# Designing a Minibinder for a Universal Stress Protein

The target is a universal stress protein from the Bacteroidota/Chlorobiota group.

Target sequence: MELPKRWMLATDGSKYANLSVEYAAQLYNFMDPKPDVLIINVIPEPGKSPGNETDLAVLKEKERGKQILREAVQRFIDASGSADTVRTMVAMGESREVIIKIAEGNKTDHIIMGGADFRWTDVISGGVSNYVLHHAKCLVTLIK

Starting binder: MKIQLPFPFPGIASIASPADGKIYLFEFEIREDAEAVALRVAVVPEGEEEWKPVSPEEVETAVNIYRKIAEYIGKPSESQ

Backbone model:
Amino acid sequence: MELPKRWMLATDGSKYANLSVEYAAQLYNFMDPKPDVLIINVIPEPGKSPGNETDLAVLKEKERGKQILREAVQRFIDASGSADTVRTMVAMGESREVIIKIAEGNKTDHIIMGGADFRWTDVISGGVSNYVLHHAKCLVTLIK
Amino acid sequence: MKIQLPFPFPGIASIASPADGKIYLFEFEIREDAEAVALRVAVVPEGEEEWKPVSPEEVETAVNIYRKIAEYIGKPSESQ
């Protein structure tokens, strides 16, 4: 098995997501050549209810996502000393589906994320973690 | 100056096996200055949704996969 070269980190800015970013950054230090790293934050789409869709509400969610990503990049740099091959993206949609879709489009070969919601007994719904483990084709690592 | 991870800590890794098309899942513990230890192994057979214990015919595949991914995912536990 070839070592992964195109990583994706999915973060919502939570404590466990932050731990996964720190883990990924330290793993990054051992890699030569350095992998391409895409860090994403997924924001929800506006609801279908009439009158709830506003440009301001969407802009506010995007700005929050950008702030989460700025903090994640800083955390990555603090742990690795470098973010030379790191990119970010705010993505919109249902987190479980978006993570898989973006990973496929990016040709991601390693997904790294927080796994606080993983449960062995959650076979169908399972939050985001269980869904990603079950549906991703590449290596997935959850940090708890 | 390195930022230290809070060793030991648990992780979950999964990957689809090209040999049989099944998804293998490993619960592991990442330990400072030690190999990552597999605590639990499970598999999802093709077309199914539940994590199941590995069968006897799946054991060699699971061991081979784990060896390769454990070295890689355990790198941050190594001293430099």

All structures here are predictions, and every change in binding is a computational model's estimate, not a measurement.

## The loops at either end

Round 1 makes the substitution K75Q in the starting binder, which serves as the first reference, the design to beat. K75 lies in the C-terminal loop, against the target's L27 and F30. Predicted binding is greatly reduced. Q75 finds no lasting contact, and the binder's I3 and L5 also lose some of their hold. The long hydrocarbon stem of lysine probably covers this nonpolar patch better than the shorter glutamine can.

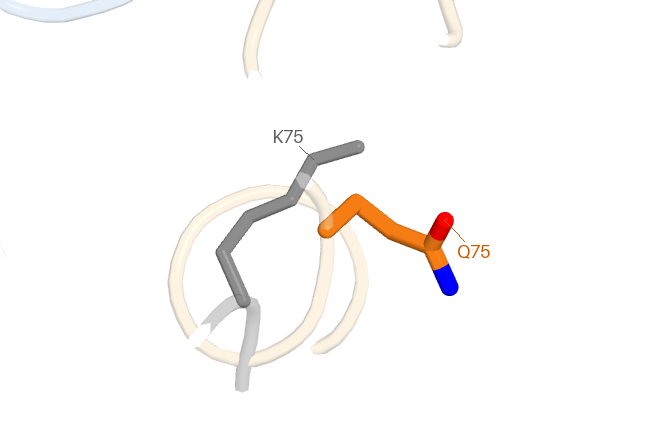
K75Q, with the old binder laid onto the new pose, the old side chain gray and the new one orange; target residues, blue in the close-ups, are too distant to appear here. Here and below, any dashes link polar atoms that lie close in one sampled model; the text counts only contacts that most of the models share.

Round 2 tries P10K just before the binder's second strand. P10 rests on the target's K144 and shares a backbone hydrogen bond with it. The substitution is predicted to diminish binding, so it is dropped. K10 preserves the hydrogen bond but not the packing, and the binder's P6 comes away from the target's L19. A flexible, positive side chain next to another lysine may be a poor replacement for a ring that stiffens the loop.

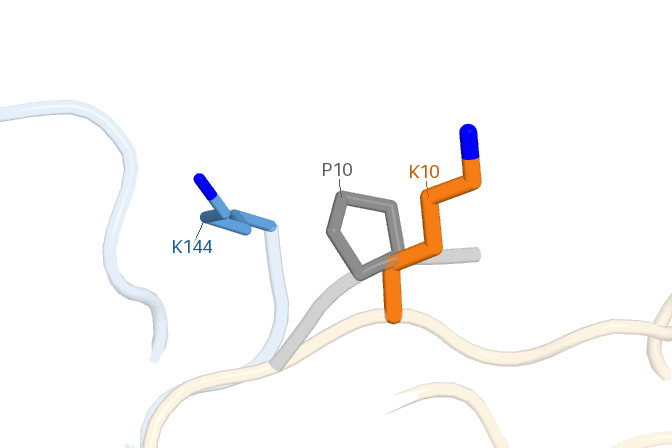
P10K beside the target's K144.

## The sheet face, helix and flanking loops

Round 3 combines L25D, R40E and I69M. On the binder's sheet, L25 touches the target's F118 and W120, and R40 also lies against W120; in the helix, I69 meets the target's M1 and L139. This variant is far less likely to bind, by the model, and the reference stands. The complex cannot be placed reliably, so its contacts are unknown. Two carboxylates facing an aromatic patch are a plausible cause, although the three substitutions cannot be separated.

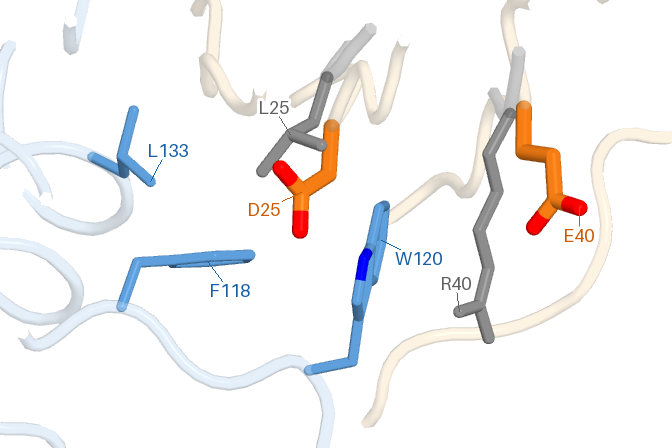
L25D and R40E, laid onto the earlier design's pose, with the target's F118, W120 and L133.

Round 4 brings together S55T, K68E and E78L. The loop residue S55 has no regular partner, K68 in the helix touches the target's M1, and E78 in the tail touches the target's F30. Predicted binding is improved, and all three are carried into a new reference. The contacts hardly change: T55 remains off the interface, while E68 and L78 keep their predecessors' partners. Leucine should suit a phenyl ring better than glutamate does, and an acid may suit the target's amino terminus, but no single substitution can be credited.

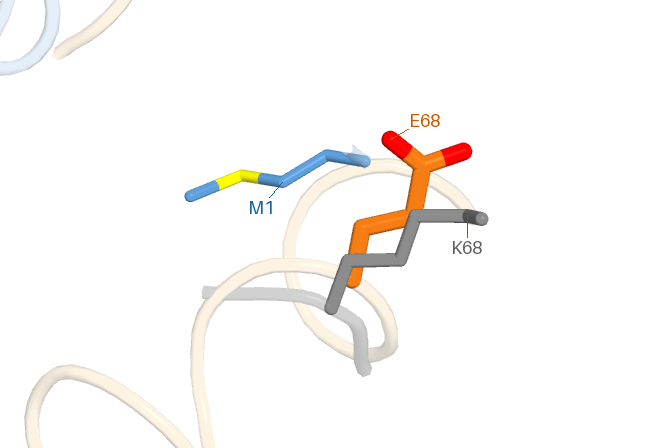
K68E next to the target's M1.

Round 5 introduces P76E in the binder's tail, where the proline nestles against the target's Y23, Q26 and L27. The change is expected to hurt binding and is not kept. E76 makes no persistent contact, and the binder's neighboring K75 loses the target's L27. A compact nonpolar ring probably both fits this helical surface and steadies the tail, whereas glutamate favors water.

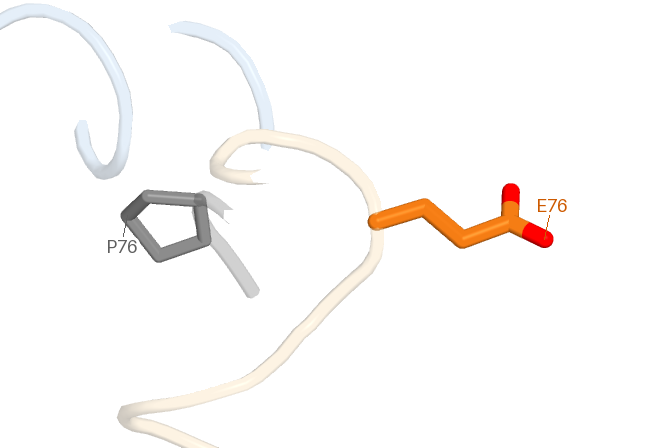
P76E, with the old binder laid onto the new pose and no target residue near enough to draw.

Round 6 makes R40L alone, at the position in the binder's fourth strand that lies against the target's W120. Predicted binding falls sharply, leaving the reference in place. Again no dependable arrangement of the complex emerges. Hydrophobicity alone is evidently not enough here. Arginine can lay its flat, positive guanidinium group over an indole ring, and the loss of that reach and charge could also have contributed in round 3.

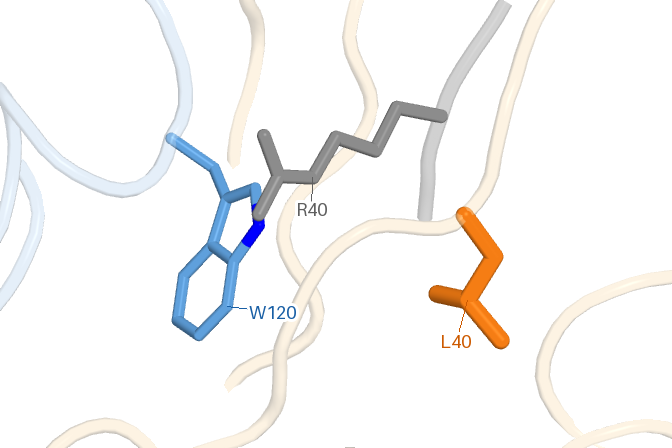
R40L with the target's W120.

Round 7 combines L5N, A13W and L25V. The binder's L5 lies along the target's E22, Y23 and Q26, A13 only grazes target residues L139 to T141, and L25 touches the target's F118 and W120. Together they are predicted to diminish binding greatly, and none is retained. W13 does reach the target's T141, but N5 has no stable partner and V25 keeps only W120. The loss of nonpolar coverage at two sites may outweigh the added contact, though the tryptophan could itself be a burden.

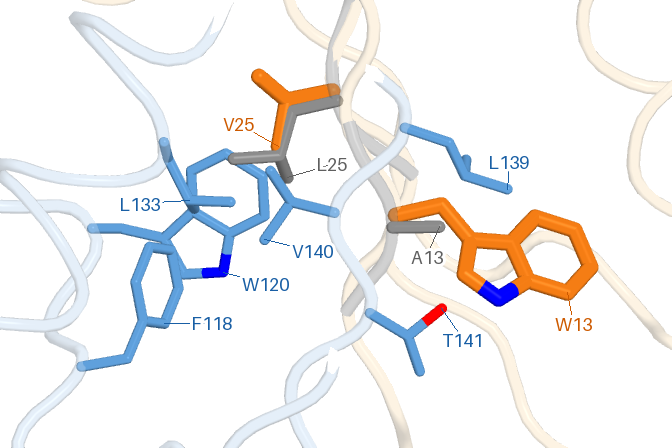
A13W and L25V among the target's F118, W120, L133, L139, V140 and T141.

## The paired strands

Round 8 makes A19V in the binder's second strand, at a residue with no sustained contact with the target. The substitution is predicted to boost binding, and this variant becomes the reference. V19 is also off the interface, yet the pose moves. The strand pairing slides by two residues, so that the binder's I12, S14 and A16 now form backbone hydrogen bonds with the target's K144, L142 and V140, respectively. The binder's F7 settles onto the target's Y23 and Q26, and P6 onto F30, while L5 leaves E22 and Y23. Valine favors strand conformations and may stabilize this alignment, but any such effect is indirect.

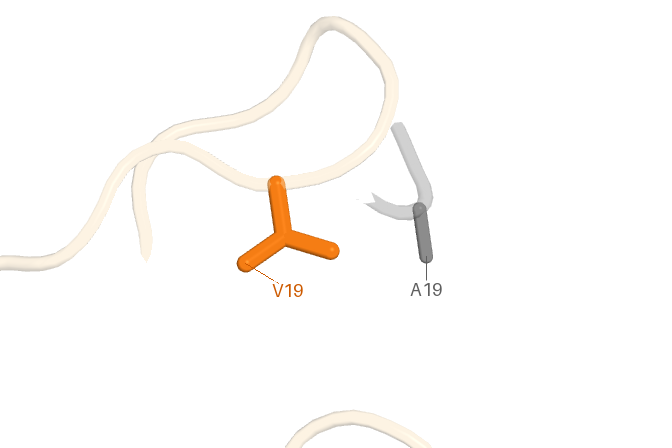
A19V, with the old binder laid onto the new pose and no target residue within drawing distance.

Round 9 tests P18D, E27I and E68D. The binder's P18 touches the target's K137 and C138, E27 touches the target's W120, and E68 now hydrogen-bonds to the backbone of the target's M1. Predicted binding is essentially unchanged, so the reference stays. D18 forms a salt bridge with K137 but gives up C138, while I27 and D68 preserve the earlier contacts. Elsewhere, the binder's I12 and L25 lose packing against the target's K144 and W120, respectively. Gains and losses may cancel, or each may simply be small.

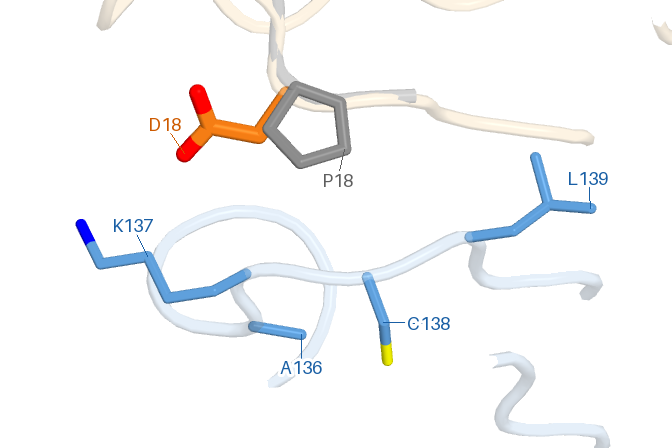
P18D near the target's A136, K137, C138 and L139.

Round 10 combines A16V, E27L and A42W. The binder's A16 pairs through its backbone with the target's V140, while E27 and A42 both touch the target's W120. The set is expected to hurt binding badly and is discarded. L27 of the binder keeps its contact, but W42 scarcely reaches W120 despite its size, and V16 trades the V140 hydrogen bond for packing on the target's K137. The binder slips toward its earlier alignment, and its F7 loses the target's L27 and F30. Extra bulk at position 16 or 42 may be what displaces it.

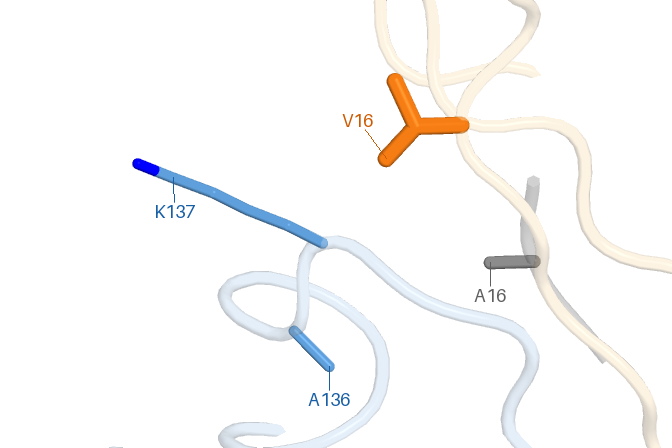
A16V beside the target's A136 and K137, with the old binder laid onto the new pose.

## The aromatic loop and the periphery

Round 11 makes F7K in the binder's N-terminal loop, where the phenylalanine sits among the target's Y23, Q26, L27 and F30. By the model, the variant is much less likely to bind, and F7 stays. K7 retains only F30. A broad aromatic ring probably fills this largely nonpolar surface in a way that a thin, charged side chain cannot.

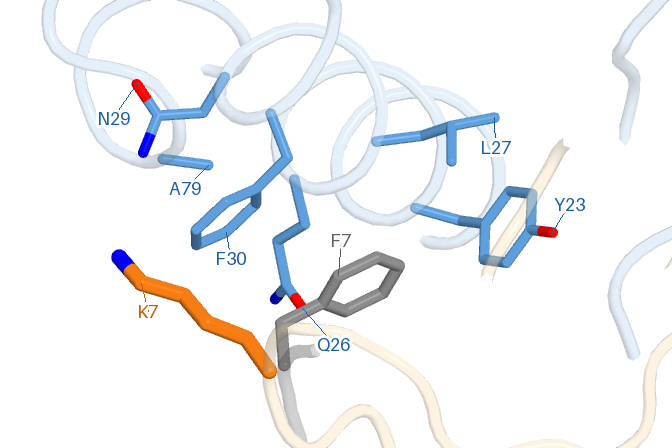
F7K with the target's Y23, Q26, L27, N29, F30 and A79.

Round 12 tries E49R in a binder loop, at a residue whose backbone hydrogen-bonds to the target's H134. Predicted binding is reduced, and the reference is kept. The hydrogen bond survives, as might be expected of one that does not use the side chain. The contacts therefore offer no explanation, although the reversed charge may be less welcome near the histidine or within the binder.

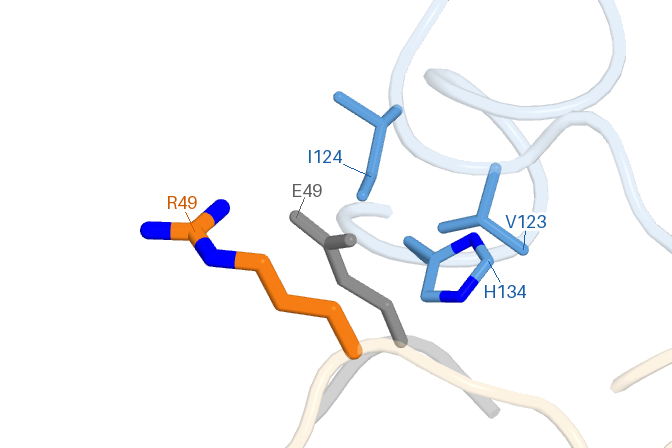
E49R near the target's V123, I124 and H134.

Round 13 makes E58D in the binder's helix, at a position without a regular target partner. This is predicted to diminish binding, so it is set aside. D58 likewise stays clear of the target, and the changes elsewhere are gains, including a salt bridge from the binder's E27 to the target's K144. These do not account for the result. Aspartate's lower helix propensity is one possible cause.

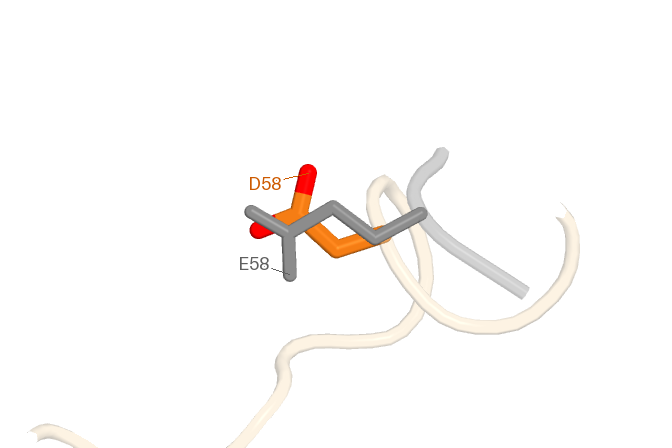
E58D, with no target residue close enough to show.

Round 14 joins F7L, P18E and E49K. The binder's F7 covers the target's Y23, Q26, L27 and F30, P18 touches the target's K137 and C138, and E49 bonds to the target's H134. A large drop in binding is predicted, and the reference holds. L7 reaches only Y23, E18 forms a salt bridge with K137, and K49 keeps the backbone hydrogen bond. Rounds 11 and 12 make the lost ring and the reversed charge the likely causes, though their shares are unknown.

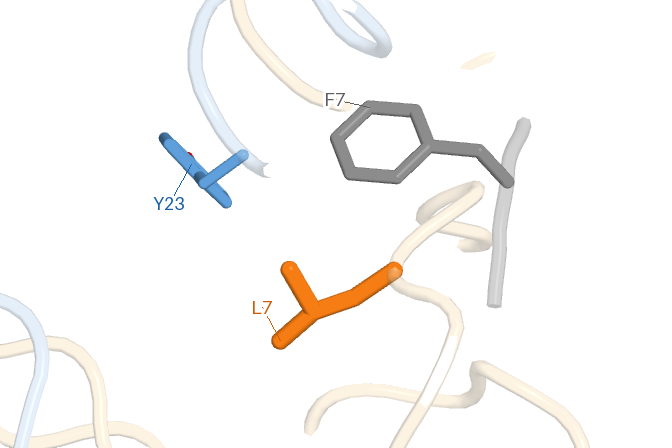
F7L against the target's Y23, with the old binder laid onto the new pose.

Round 15 makes S17A in the binder's second strand, where the serine just brushes the target's L139. Predicted binding stays about level, and the substitution is not adopted. A17 makes the same marginal contact, which suggests that the hydroxyl contributes little.

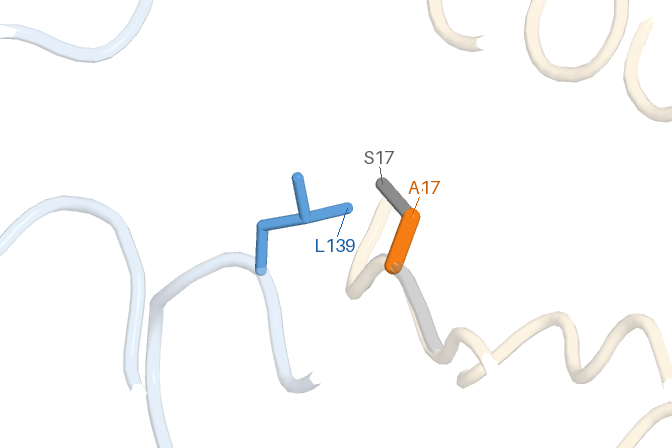
S17A beside the target's L139.

Round 16 introduces F9Y in the binder's N-terminal loop. F9 lodges between the target's L19, E22, Y23 and I143. The substitution is expected to hurt binding and is not carried forward. Y9 hydrogen-bonds to the backbone of L19, but of its packing partners only Y23 and I143 remain. The pose changes, with the binder's P10 returning to the target's K144 and F7 leaving the target's Y23 and Q26. Accommodating the hydroxyl seems to cost more than its hydrogen bond repays.

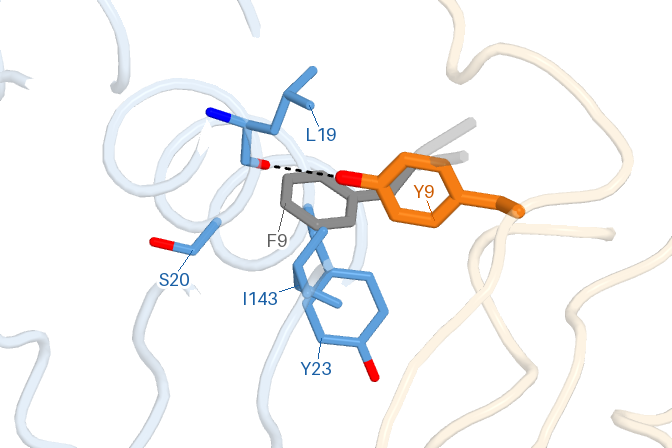
F9Y among the target's L19, S20, Y23 and I143, with the old binder laid onto the new pose.

Round 17 combines F9W, I12M and R40V. The binder's F9 occupies the site just described, I12 pairs with and rests on the target's K144, and R40 lies against the target's W120. Predicted binding is strongly reduced, and the reference is retained. In a shifted pose, W9 loses the old packing and forms a backbone hydrogen bond with K144, M12 moves to the target's L142 and F118, and V40 has no lasting contact. The binder's F7 also loses the target's L27 and F30. An oversized ring at 9 and the missing arginine at 40 both fit earlier rounds, but neither is isolated here.

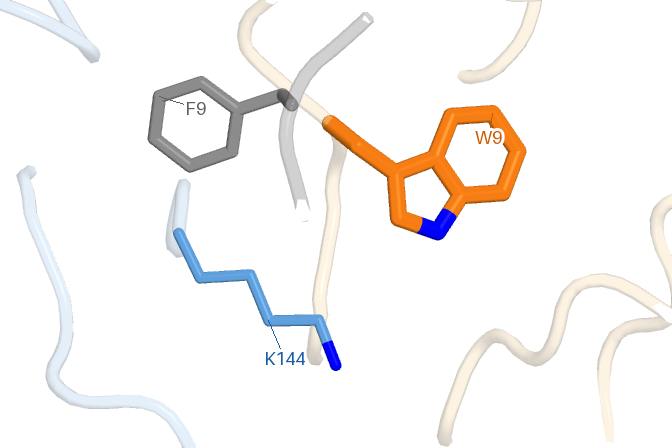
F9W next to the target's K144, with the old binder laid onto the new pose.

## What the target asks of a binder

The best design is the reference from round 8, carrying A19V, S55T, K68E and E78L. It is predicted to bind far better than the starting binder, and its interface is modelled with confidence.

Final binder: MKIQLPFPFPGIASIASPVDGKIYLFEFEIREDAEAVALRVAVVPEGEEEWKPVTPEEVETAVNIYREIAEYIGKPSLSQ

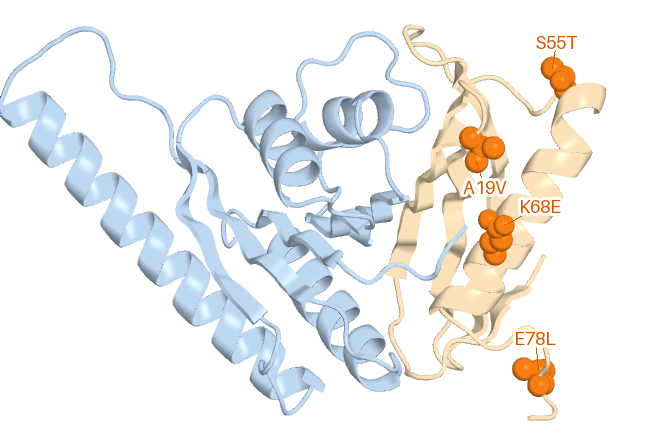
The whole final complex, with the target in pale blue, the binder in pale orange and the side chains that differ from the start as orange spheres.

The predictions favor a binder strand that pairs through positions 12, 14 and 16 with the target's K144, L142 and V140, an alignment that arrives with valine at 19. They favor phenylalanine at binder positions 7 and 9, covering the target's helix from L19 to F30. Around the target's F118 and W120, they favor arginine at binder position 40, with leucine at 25 and a small residue at 42, although the last two are varied only in combinations. The binder's W51, on the target's L133 and H134, and Y72, which packs around the target's N-terminus and hydrogen-bonds to W7 and H110, also carry the modelled interface but are never varied.

The predictions disfavor lysine at binder position 7, larger rings at 9, short aliphatic residues at 40, a positive charge at 49 and aspartate at 58. In the earlier pose, they also favor keeping P10, K75 and P76. New salt bridges and hydrogen bonds bring no predicted gain where they come with lost packing, so the model's preference is for nonpolar coverage that preserves the strand alignment.